Student: The target is a bacterial GIY-YIG nuclease family protein: MEIRQVLECFAGEFGGIASKFHIRQLKVNEAATCSESYVANPGVYVFWKPNAVVKVGRHLTNARKRALEHIGANTGGTMADLVGLEEARLLLFSVIDPADRHWVAAVEIYLEFKLSPEVRSARLG

The starting design is a 72-residue minibinder: GREEVERLVARLVRELRAEGFSPENIRQIAPIARAFLEAGPRYRLVKATVISLLADSDPLRDRVREYTRRNQ

Here is the predicted structure of the unmutated complex.
């Protein structure tokens, strides 16, 4: 699964409300220090490495903070390894206005289903 | 159409009641579900989404996990 295909999955289902989201692609090892807009908003996070989606998740307050917690906790026994992988990416699908946070829940569930991440959500099964 | 959205909202309310969600929670989530259905996401996704939102504040997490497995 390539990043282009991940973005196509989002656009295909949510194109009608895509303007509510800002999408950012970060190197995993740079995510903690990124000063870009919206990274600390409600959002869906997608961890990617070449040919695989590693994890899909959400946080209804601060998507980057939650994503980094998985790295620190080594979720799934493998996520801390992403820091050392130069090609690893963190995709953030953040709502521009936090009042739209309920869309974050829909996006997470859809992408968890479509992308079949290696580390499955405990909430989604 | 509008008639279809209202039928789906009514169906969702019945199904959430059958899953054991409280009337208060259902009343609060129904307008959000309507907004999802009006914006285009399909019923199965909308139902999974609203159950997920309710489970963040509800002890029925096991029901959410089972629903998700059944509807993959």
């Amino acid at each position: 699964m390539e990043i282009r295909q991940v973005l196509e999955c989002f656009a295909g289902e949510f194109g009608g409300i895509a303007s509510k989201f800002h999408i950012r692609q970060l190197k995993v090892n740079e995510a903690a220090t990124c000063s870009e807009s919206y990274v600390a908003n409600p959002g869906v996070y997608v961890f990617w490495k070449p040919n695989a989606v590693v994890k899909v998740g959400r946080h209804l307050t601060n998507a980057r903070k939650r994503a980094l917690e998985h790295i620190g906790a080594n979720t799934g026994g493998t996520m801390a390894d992403l820091v050392g992988l130069e090609e690893a990416r963190l995709l953030l699908f953040s709502v521009i206005d936090p009042a739209d946070r309920h869309w974050v829940a829909a996006v997470e569930i859809y992408l968890e289903f479509k992308l079949s991440p290696e580390v499955r959500s405990a909430r989604l099964g | 159409g509008r008639e279809e959205v209202e039928r789906l909202v009514a169906r969702l309310v019945r199904e959430l009641r059958a899953e054991g969600f409280s009337p208060e929670n259902i009343r609060q989530i129904a307008p959000i579900a309507r907004a999802f259905l009006e914006a285009g996401p399909r019923y199965r996704l909308v139902k999974a989404t609203v159950i997920s939102l309710l489970a963040d504040s509800d002890p029925l997490r096991d029901r959410v996990r089972e629903y998700t497995r059944r509807n993959q």

What is the site like?

Tutor: The target's helices present aromatic Phe14, His102, Trp103 and Tyr110, with nonpolar Ala105, Ala106 and Ile109. The site also includes Leu60 in a loop and charged residues such as Glu13, Lys20, Arg58, Asp100 and Arg101. All structures and outcomes here are computed, not measured.

Student: The first round is L53T, in binder helix 3. What happens?

Tutor: It is predicted to weaken binding. Threonine is smaller, more polar and less suited to a helix than leucine, but neither version has a reliable placement on the target, so contacts cannot explain the result.

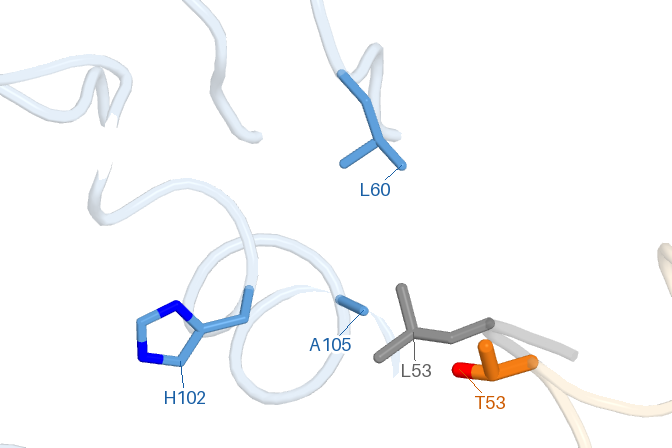
L53T with target Leu60, His102 and Ala105, showing the old side chain in gray, the new in orange and target residues in blue. Dashes in these pictures mark polar contacts in a single prediction; the text goes by what most predictions agree on, which may be fewer bonds.

Student: And I32Q, in helix 2?

Tutor: Predicted affinity is about the same, so Ile32 stays. A polar amide replaces a branched hydrocarbon, and the binder's position remains uncertain.

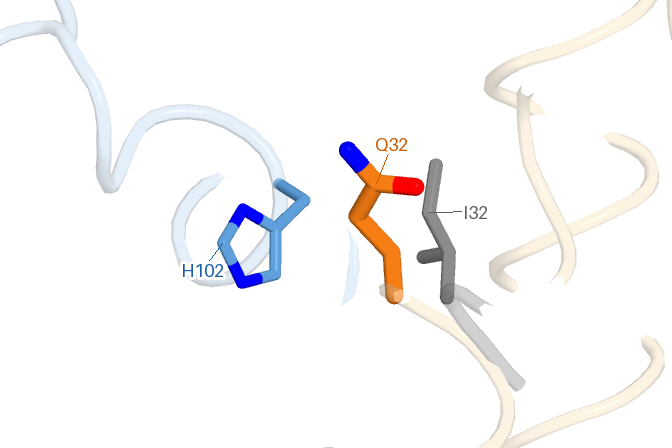
I32Q with target His102.

Student: What about reversing a charge in helix 4 with R65D?

Tutor: That is computed to be roughly neutral and is not kept. Neither charge gives a dependable pose.

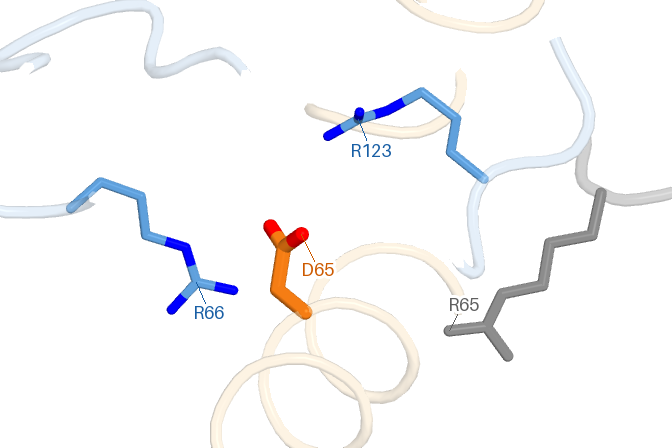
R65D with target Arg66 and Arg123, the old binder laid onto the new pose.

Student: How does L45N fare, in helix 3?

Tutor: It is expected to hurt. Asparagine gives up nonpolar surface and is a poorer helix former, though without a settled pose these are only possible reasons.

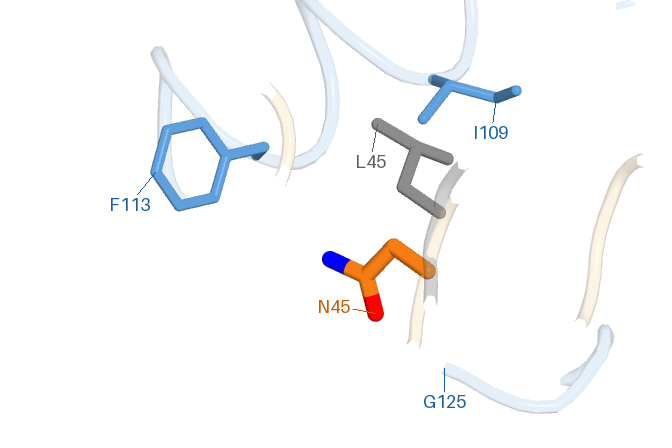
L45N with target Ile109, Phe113 and Gly125, the old binder laid onto the new pose.

Student: Back at position 53, what does L53Q do?

Tutor: Predicted affinity is lower. The contacts are unresolved, but glutamine suits helices well, so losing leucine's nonpolar shape may be the cost it shares with threonine.

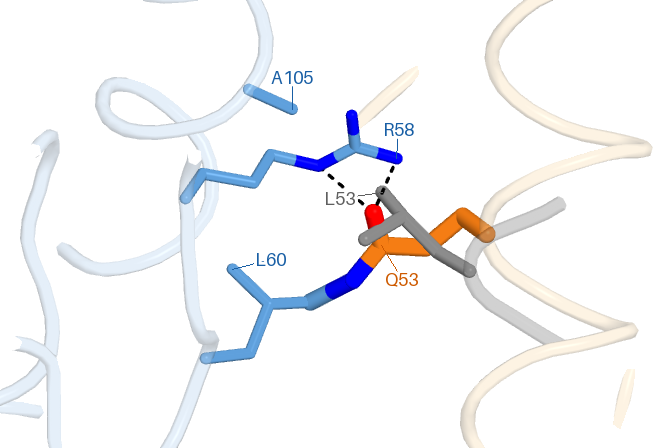
L53Q with target Arg58, Leu60 and Ala105, the old binder laid onto the new pose.

Student: And D56P, in a binder loop?

Tutor: This substitution is computed to be unfavorable. Proline removes a charge and restricts the backbone, but the docking is too uncertain to say which matters.

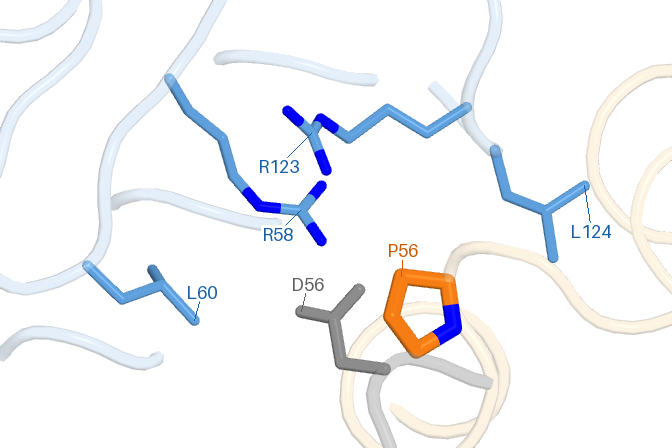
D56P with target Arg58, Leu60, Arg123 and Leu124.

Student: What comes of T49W, in helix 3?

Tutor: It is predicted to weaken binding. A bulky ring system replaces a small side chain, with no trustworthy contacts to interpret. The starting sequence remains the best design so far.

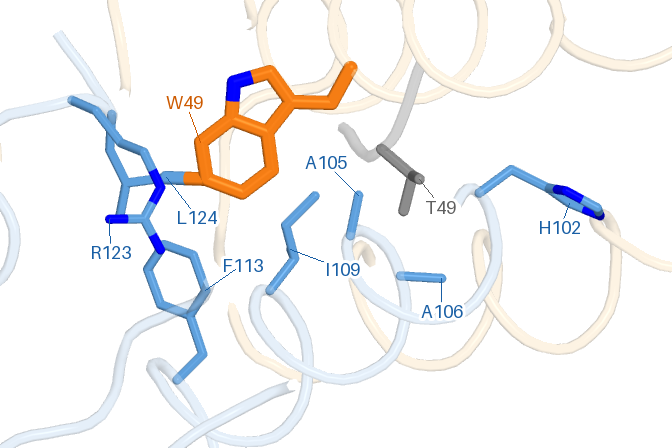
T49W with target His102, Ala105, Ala106 and Ile109, among others.

Student: What about A35E, in helix 2?

Tutor: Predicted affinity is far higher, making this the best design so far. With Ala35 the binder has no clear placement. Glu35 rests against target His102 and hydrogen-bonds to both it and Trp103. A carboxylate can accept bonds from ring NH groups, as alanine cannot, which probably anchors the binder despite the nearby negative charge of target Asp100.

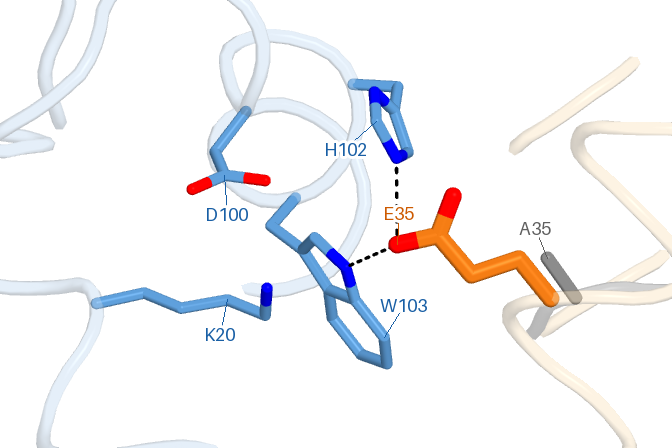
A35E with target Lys20, Asp100, His102 and Trp103.

Student: With Glu35 carried forward, what does S52N do in helix 3?

Tutor: It leaves predicted binding about level and is not kept. Like serine, asparagine hydrogen-bonds to target Arg58. It also meets target Ile109, which binder Ala48 lets go, while binder Leu45 reaches target Glu13. These shifts seem to balance.

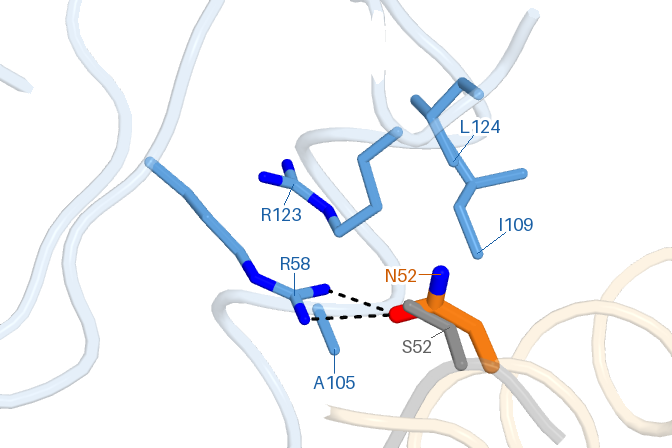
S52N with target Arg58, Ala105, Ile109, Arg123 and Leu124.

Student: And S52A?

Tutor: Again, predicted affinity hardly moves, and Ser52 stays. Alanine loses the hydrogen bond and only grazes target Arg58 and Ile109, while binder Ala48 loses its contact with Ile109. That bond apparently contributes little in this design.

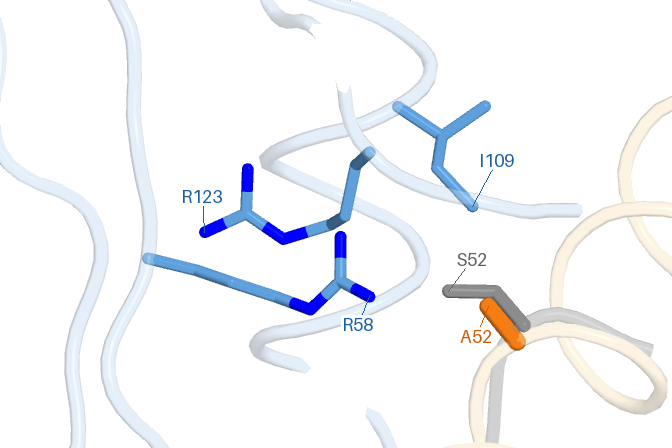
S52A with target Arg58, Ile109 and Arg123.

Student: How does R63V fare, in helix 4?

Tutor: It is expected to help, and joins Glu35 in the best design so far. Arg63 has no lasting target contact, whereas valine nestles against target Leu60, Arg101 and His102. A compact nonpolar group plausibly suits that patch better than a positive charge beside Arg101. Other contacts shift too: binder Pro41 gains target Phe14, and binder Leu45 and the Arg42 backbone gain target Glu13, while losses include Ser52's bond to target Arg58.

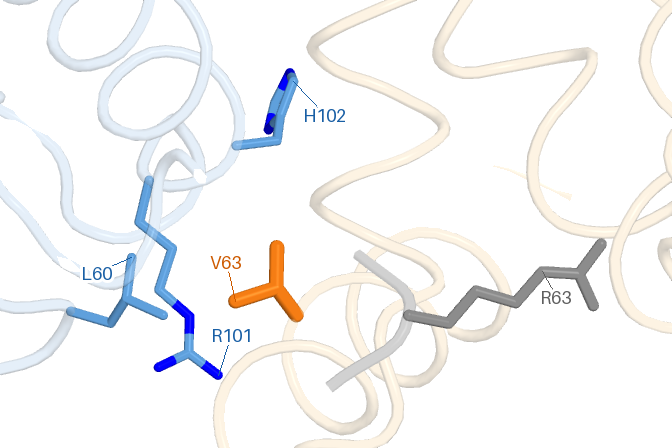
R63V with target Leu60, Arg101 and His102, the old binder laid onto the new pose.

Student: What about P59E, in the same helix?

Tutor: This is predicted to strengthen binding and is also carried forward. Proline only brushes target Leu60; glutamate lies against it and forms a salt bridge with target Arg58. That pairing is a likely reason, though binder Ser52 also regains its bond to Arg58 and touches target Ile109. Elsewhere, the recent Pro41 and Arg42 contacts disappear, and a like-charge approach between binder Glu35 and target Asp100 gives way to one between binder Arg70 and target Lys20.

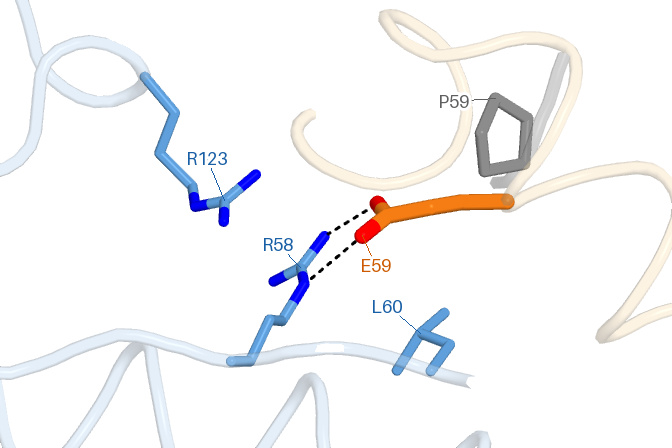
P59E with target Arg58, Leu60 and Arg123.

Student: What does T49Y do, in helix 3?

Tutor: It is computed to be unfavorable. Thr49 sits against target Ala105 and Ala106. Tyrosine reaches target Phe14, Ala106, Ile109 and Tyr110 and hydrogen-bonds to Glu13, but binder Leu45 loses its hold on Glu13, Phe14 and Ile109. The ring seems to gain contacts by displacing a neighbor, and excess bulk would fit the tryptophan result too.

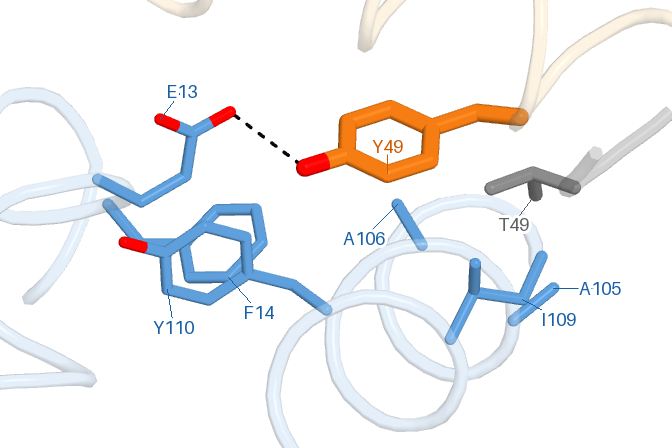
T49Y with target Glu13, Phe14, Ala105, Ala106, Ile109 and Tyr110.

Student: And E59Y, in helix 4?

Tutor: Predicted affinity is lower, so Glu59 stays. Tyrosine lies along target Arg58, Leu60 and Arg101 and hydrogen-bonds to the Arg101 backbone. However, the salt bridge goes, binder Ser52 leaves target Ile109, and Glu35 is again near target Asp100. Charge pairing appears more valuable here than broader contact.

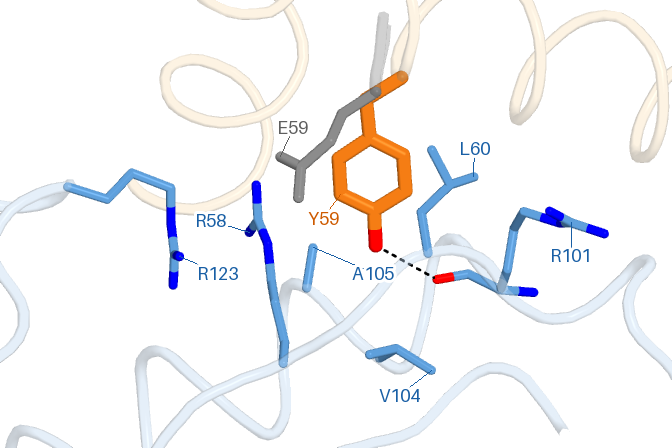
E59Y with target Arg58, Leu60 and Arg101, among others.

Student: How does the round with S52F turn out?

Tutor: The substitution is expected to hurt. Phenylalanine presses against target Arg58, Ala105 and Ile109 but cannot make serine's hydrogen bond. Since alanine loses that bond harmlessly in an earlier design, bulk is the likelier problem. It may shift the binder, as Arg70 loses its salt bridge with target Asp100.

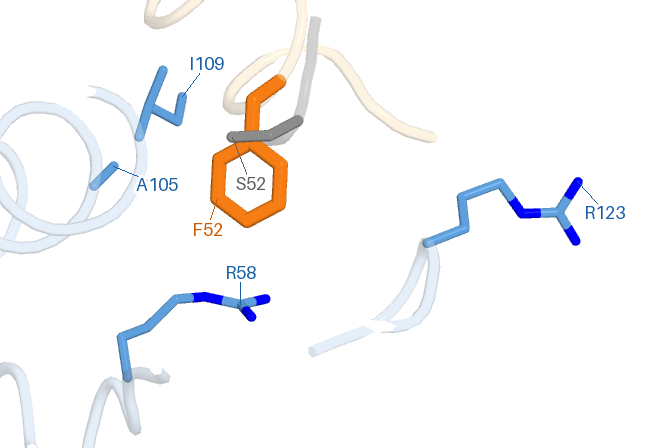
S52F with target Arg58, Ala105, Ile109 and Arg123.

Student: What about D62T, in helix 4?

Tutor: It is computed to make little difference, so Asp62 stays. Aspartate skims target Thr61 and Arg101, and threonine leans more fully on Arg101, apparently without adding much.

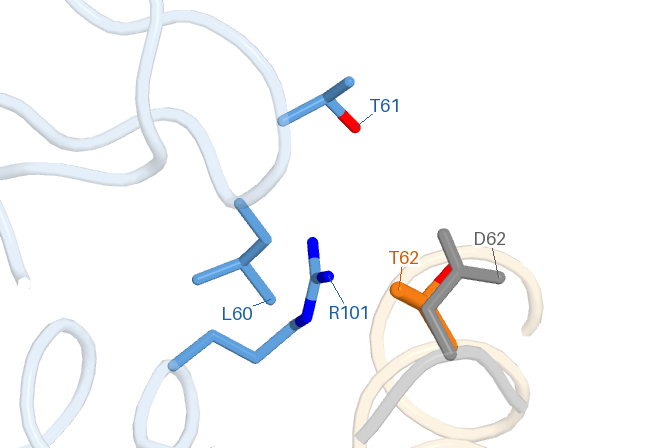
D62T with target Leu60, Thr61 and Arg101.

Student: And L53W, in helix 3?

Tutor: It is predicted to weaken binding. Leucine contacts target Ala105, and tryptophan adds His102. Yet binder Val63 loses target Arg101 and His102, and Ser52 loses target Ile109, suggesting crowding. Together with the threonine and glutamine results, this points to a medium nonpolar side chain at position 53.

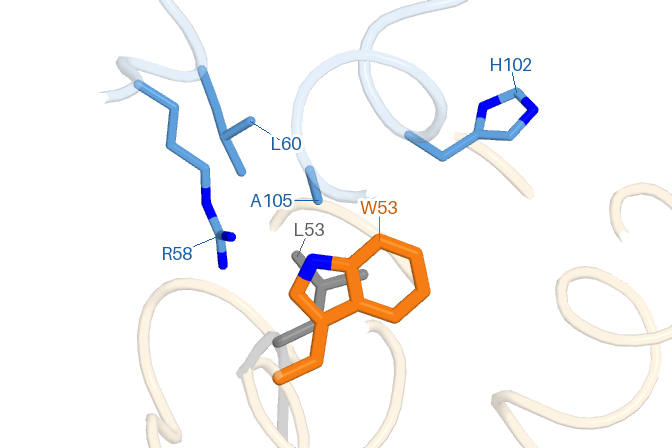
L53W with target Arg58, Leu60, His102 and Ala105.

Student: Which design is best overall?

Tutor: The one combining A35E, R63V and P59E, with a confidently modelled interface and far higher predicted affinity than the start: GREEVERLVARLVRELRAEGFSPENIRQIAPIAREFLEAGPRYRLVKATVISLLADSDELRDVVREYTRRNQ

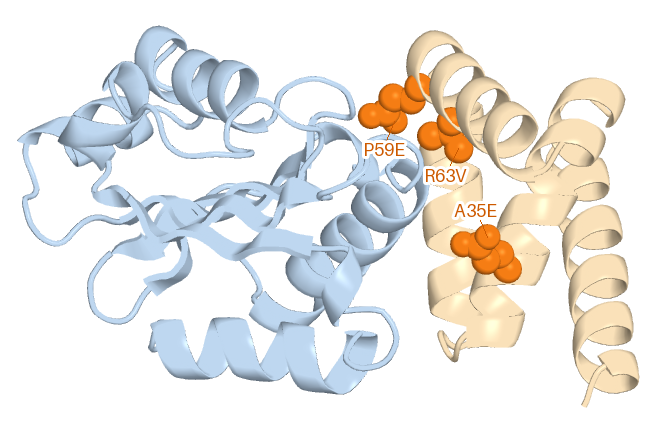
The whole final complex, with the target pale blue, the binder pale orange and the Glu35, Glu59 and Val63 side chains as orange spheres.

Student: So what does this target want from a binder?

Tutor: Above all, the predictions favor a hydrogen-bond acceptor, glutamate, at binder position 35, facing target His102 and Trp103. They also favor a negative charge at 59 for target Arg58, and a compact nonpolar residue at 63 against target Leu60, Arg101 and His102. Binder Phe36 and Tyr67 add aromatic contacts with His102, and Arg70 pairs with target Asp100, though no substitution tests these three.

In helix 3, the predictions favor keeping Leu45 against target Phe14, Ile109 and Tyr110, Leu53 over target Ala105, and small residues at 49 and 52. They argue against polar replacements for those leucines, and against large aromatics at 49, 52, 53 or 59, where new contacts can come at the expense of existing ones.